User: My target is Immunity protein 50 from Hymenobacter: MNNLPDFIAIYGDLHDALVEQVRTMYAPEGLTLQVTVQCMKQIDEGEWVFLDMTFEHVQEFRLPLDTRTQVIFELTAVVWGDKFVFDFLPRYIPPQGIDEHRESYFYLVCSAFDVRERSMTSI

My starting binder is this nanobody: QVQLAESGGGLVQPGGSLRLSCSASGGTFSLSTMGWYRQAPGKQRELVASIYLGDRVITNYADSVKGRFTISRDNVEKRVYLEMNNLKPEDTAVYYCNAKRRSTRYWGQGTQVTVSS

How does it sit on the target?

Advisor: It uses all three CDR loops and part of its framework, numbered here sequentially rather than by an antibody scheme. Thr33 in CDR1 hydrogen-bonds to target Asp16, while Tyr52 and Ile58 in CDR2 lie against target Val71. In CDR3, Lys100 and Arg105 pair with acidic target residues. Framework Arg45 and Leu47 make backbone hydrogen bonds with target Ile93 and Arg91.

All structures and effects here come from computed predictions, with no experimental confirmation.

User: Would Lys100Ser likely compromise the binder's hold on the target?

Advisor: Yes, likely severely. Lys100 forms a salt bridge with target Asp13 and touches His15 and Phe73. The mutant has no reliable placement, but serine presumably lacks both the reach and the charge for that role.

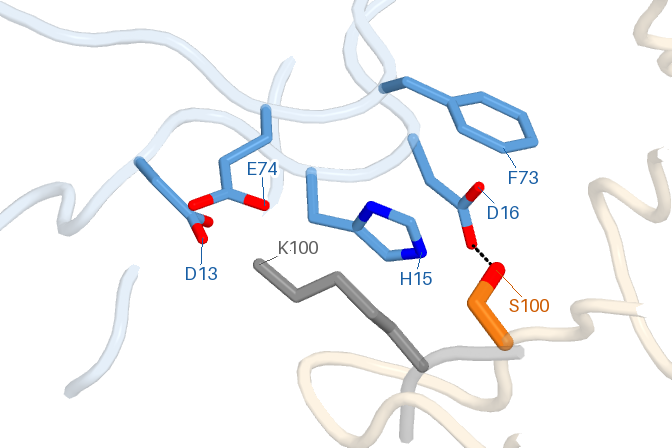
Lys100Ser is shown with the old side chain gray, the new one orange, and target Asp13, His15, Asp16, Phe73 and Glu74 blue. Only one of the repeated predictions is pictured each time, with dashes for its possible hydrogen bonds; only those that persist from model to model count as bonds in the text.

User: Is Tyr52Arg likely to strengthen binding?

Advisor: No, it probably weakens it greatly. The tyrosine rests against target Asp16, Leu18 and Val71. Arginine's contacts cannot be assigned, though a flexible, charged chain may suit this partly hydrophobic patch less well than a ring.

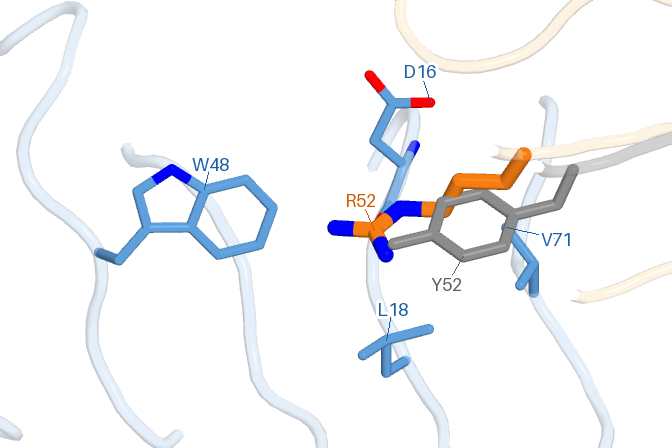
Tyr52Arg is shown beside target Asp16, Leu18, Trp48 and Val71.

User: What happens to binding if we go with Ile58Asp?

Advisor: Predicted binding gets much weaker. Ile58 lies against target Thr69 and Val71, and the mutant finds no convincing fit. Burying a carboxylate next to valine is plausibly costly.

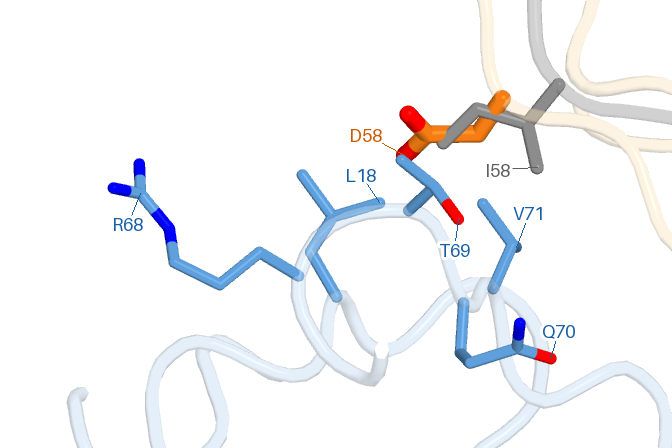
Ile58Asp appears with target Leu18, Arg68, Thr69, Gln70 and Val71.

User: Rate Met34Ser: helps, hurts, or neutral?

Advisor: It hurts, according to the prediction. Met34 has no consistent target contact and the mutant's placement is uncertain, so contacts do not explain this. The methionine may support CDR1 from inside the fold.

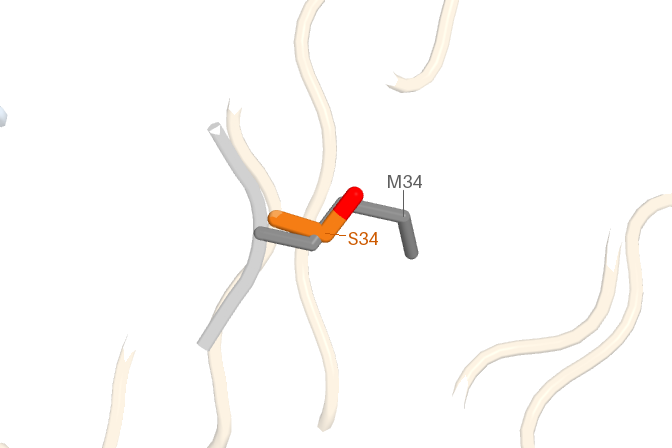
Met34Ser is shown with no target residue close enough to draw.

User: Would Arg105Leu likely loosen the hold?

Advisor: Yes, likely by a lot. Arg105 makes a salt bridge with target Glu74, which leucine cannot form. Losing that pairing may be why no dependable complex emerges.

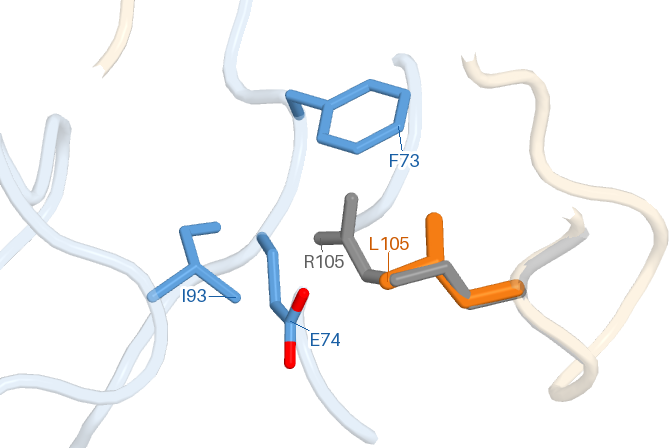
Arg105Leu is shown near target Phe73, Glu74 and Ile93.

User: Is Tyr52Gly together with Arg105Glu likely to strengthen binding?

Advisor: No, the pair probably weakens it sharply, and the binder's position becomes unclear. Glycine removes the ring covering target Leu18 and Val71, while glutamate could repel target Glu74. This mutant cannot separate the two effects.

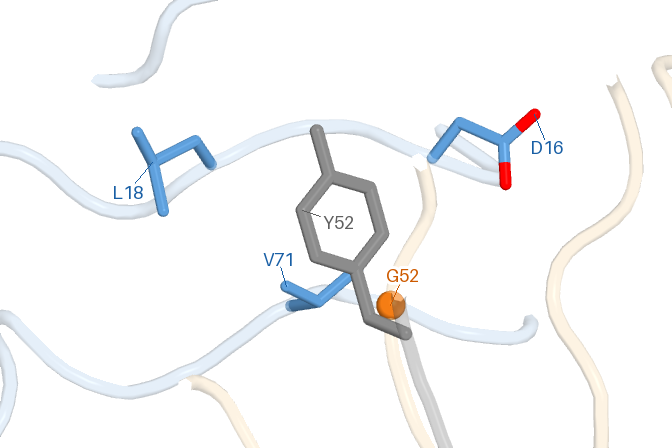
Tyr52Gly appears with target Asp16, Leu18 and Val71.

User: What happens if we go with Thr33Tyr?

Advisor: Binding is expected to weaken. Thr33 hydrogen-bonds to target Asp16 and touches Phe73. There is no trustworthy arrangement for the mutant, but tyrosine may be too bulky for that space.

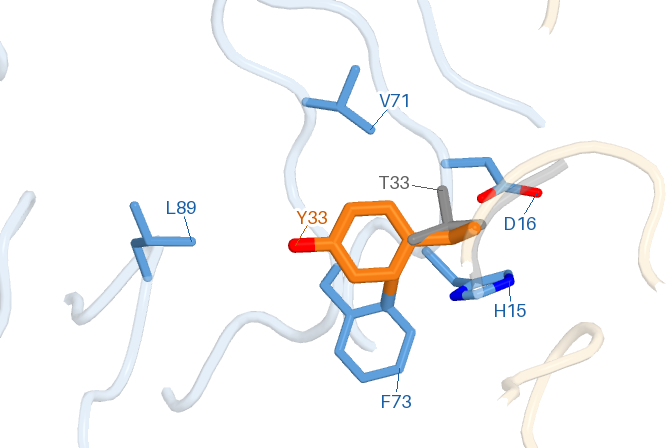
Thr33Tyr is shown among target His15, Asp16, Val71, Phe73 and Leu89.

User: How would you rate Lys100Glu?

Advisor: It hurts predicted binding badly, leaving the complex unresolved. An acid replaces the partner of target Asp13. Together with the serine result, this suggests the site needs a long, positive side chain.

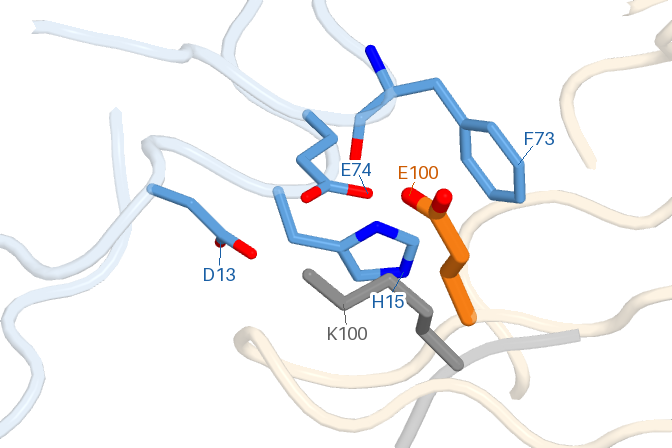
Lys100Glu is laid onto the earlier design's pose, with target Asp13, His15, Phe73 and Glu74.

User: Would Ser103Arg likely compromise the hold?

Advisor: Unlikely; the hold would probably tighten. Ser103 in CDR3 only grazes target Gln42, whereas arginine hydrogen-bonds to it, presumably thanks to its longer reach. This mutant replaces the starting sequence as the working design.

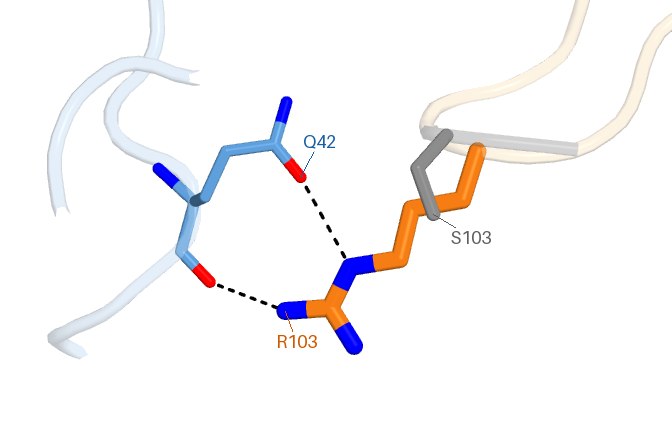
Ser103Arg is shown beside target Gln42.

User: Is adding Ser32Arg likely to strengthen binding?

Advisor: No, it is probably neutral. Ser32 in CDR1 just brushes target Asp16, while arginine lies against Asp16 and Trp48. Elsewhere, binder Arg103 gains a hydrogen bond to the backbone of target Ala9, and binder Asn60 loses contact with target Leu89. These changes may offset each other, and the working design keeps Ser32.

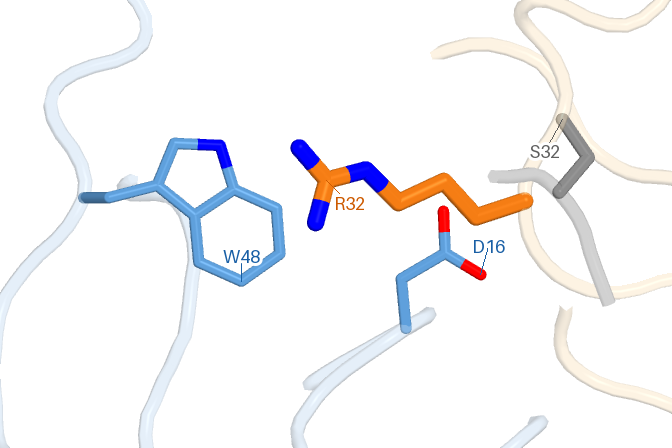
Ser32Arg appears with target Asp16 and Trp48.

User: What happens to binding with Arg105Asn?

Advisor: It is predicted to get far weaker, with no clear binding arrangement. Asparagine is polar but short and uncharged, so polarity alone seems unable to replace the salt bridge to target Glu74.

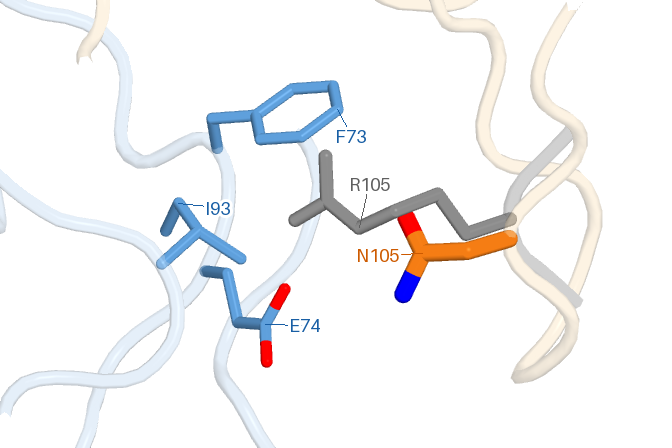
Arg105Asn is shown near target Phe73, Glu74 and Ile93.

User: Rate Tyr52His with Ile58Ala: helps, hurts, or neutral?

Advisor: The pair helps in the prediction, and both mutations join the working design. His52 keeps contact with target Leu18 and Val71 but drops Asp16. Ala58 keeps target Thr69 and Val71 but drops Gln70. Meanwhile, binder Arg56 gains contact with target Leu18, and binder Asn60 hydrogen-bonds to the backbone of target Val71. Smaller side chains may let CDR2 settle closer, though neither mutation can be credited alone.

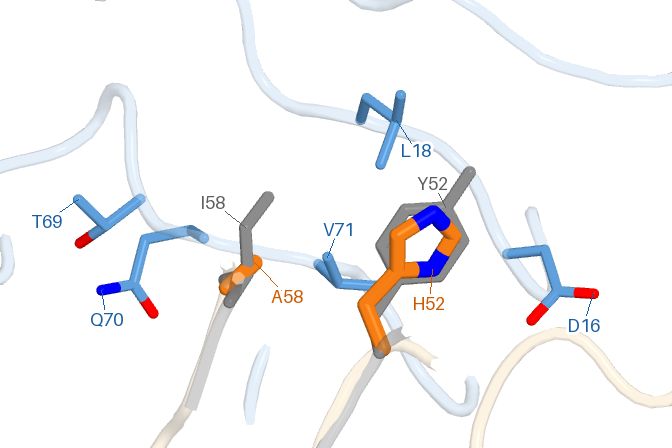
Tyr52His and Ile58Ala appear with target Asp16, Leu18, Thr69, Gln70 and Val71.

User: Would Asn98Ser likely compromise the hold?

Advisor: Unlikely; it would probably firm up, and the working design takes on Ser98. In CDR3, Asn98 rests against target Phe73, which serine hardly reaches. However, binder Thr33 now presses against target Asp16, and binder His52 hydrogen-bonds to that same aspartate. The benefit may therefore be indirect, with a smaller residue letting its neighbors seat better.

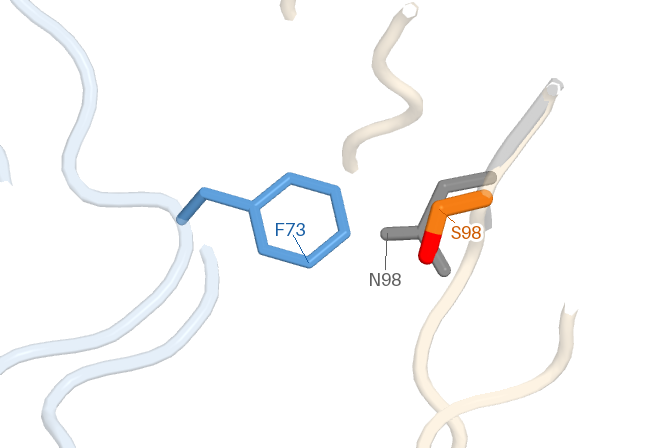
Asn98Ser is shown beside target Phe73.

User: Is Thr33Lys likely to strengthen binding?

Advisor: No, it probably weakens it drastically. Thr33 now fits among target Asp16, Val71 and Phe73, hydrogen-bonding to the aspartate. The mutant cannot be placed reliably. Although lysine's charge complements aspartate, it may, like tyrosine, be too large.

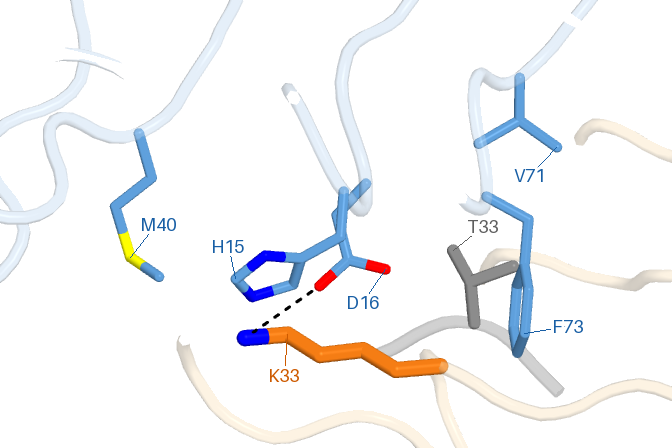
Thr33Lys appears among target His15, Asp16, Met40, Val71 and Phe73.

User: What happens if we go with Thr33Ser and Ile51Glu?

Advisor: Modelled binding gets weaker, so neither is kept. Ser33 retains the hydrogen bond to target Asp16 and contact with Phe73, but loses threonine's packing against Asp16 and Val71. Ile51 in CDR2 only skims target Val71, and glutamate makes no lasting contact.

Elsewhere, binder Thr59 loses its backbone hydrogen bond with target Thr69, and binder Ser32 and Ala62 lose contact with target Asp16 and Tyr105, respectively. New packing of binder Gln44 on target Gln96 and binder His52 on target Asp16 apparently does not compensate. Either mutation could be responsible.

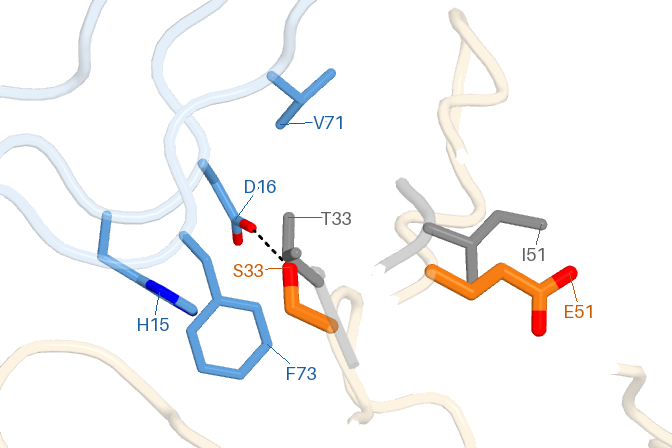
Thr33Ser and Ile51Glu are shown with target His15, Asp16, Val71 and Phe73.

User: Does Arg56Pro help, hurt, or make no difference?

Advisor: It is predicted to hurt greatly. Arg56 in CDR2 forms a salt bridge with target Glu20, lies against Leu18, and hydrogen-bonds to the backbones of Val19 and Arg68. The mutant has no credible docking. Proline cannot supply those polar interactions and may also distort the loop, so Arg56 stays.

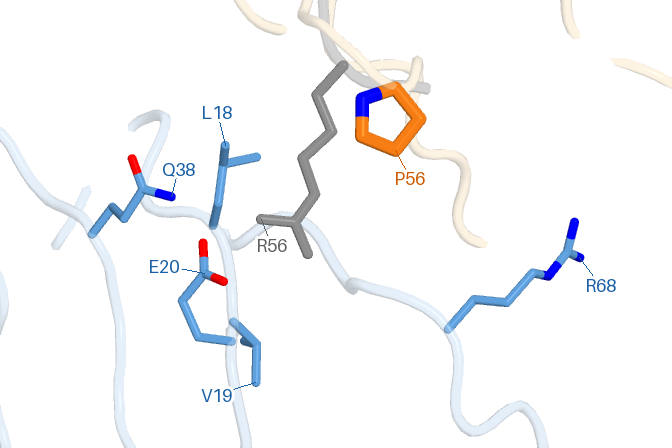
Arg56Pro appears with target Leu18, Val19, Glu20, Gln38 and Arg68.

User: Which design comes out best, and what does this target want from a binder?

Advisor: The best carries Tyr52His, Ile58Ala, Asn98Ser and Ser103Arg. It is predicted to bind far better than the start, with a confidently modelled interface.

Its sequence is: QVQLAESGGGLVQPGGSLRLSCSASGGTFSLSTMGWYRQAPGKQRELVASIHLGDRVATNYADSVKGRFTISRDNVEKRVYLEMNNLKPEDTAVYYCSAKRRRTRYWGQGTQVTVSS

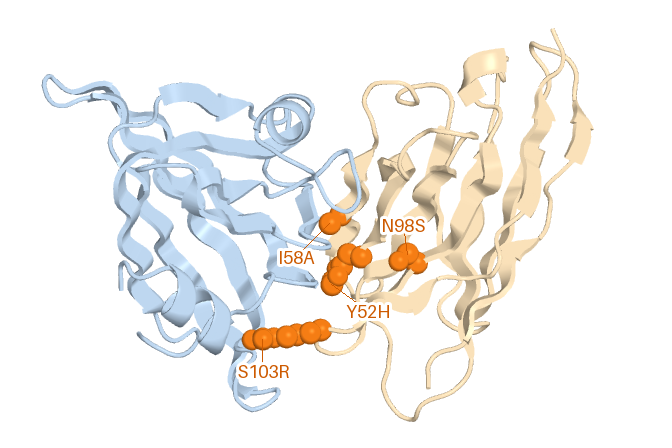
The whole final complex shows the target in pale blue, the binder in pale orange, and side chains that differ from the start as orange spheres.

The predictions favor long, positive side chains facing the target's acids: Lys100 at target Asp13 and Glu74, Arg105 at target Glu74, and Arg56 at target Glu20. Arginine is also favored at binder position 103, although its partner varies and is the backbone of target Ile8 in the final complex. Extra charge is no general remedy, as position 32 shows.

Around target Leu18, Val71 and Phe73, they favor compact binder residues: threonine at 33, histidine at 52 paired with alanine at 58, and serine at 98. Binder Arg45, Leu47 and Thr59 add backbone hydrogen bonds, though no mutant tests these positions.

They argue against removing the positive residues at binder positions 56, 100 and 105, enlarging 33, putting arginine at 52 or aspartate at 58, or trading Met34 for serine.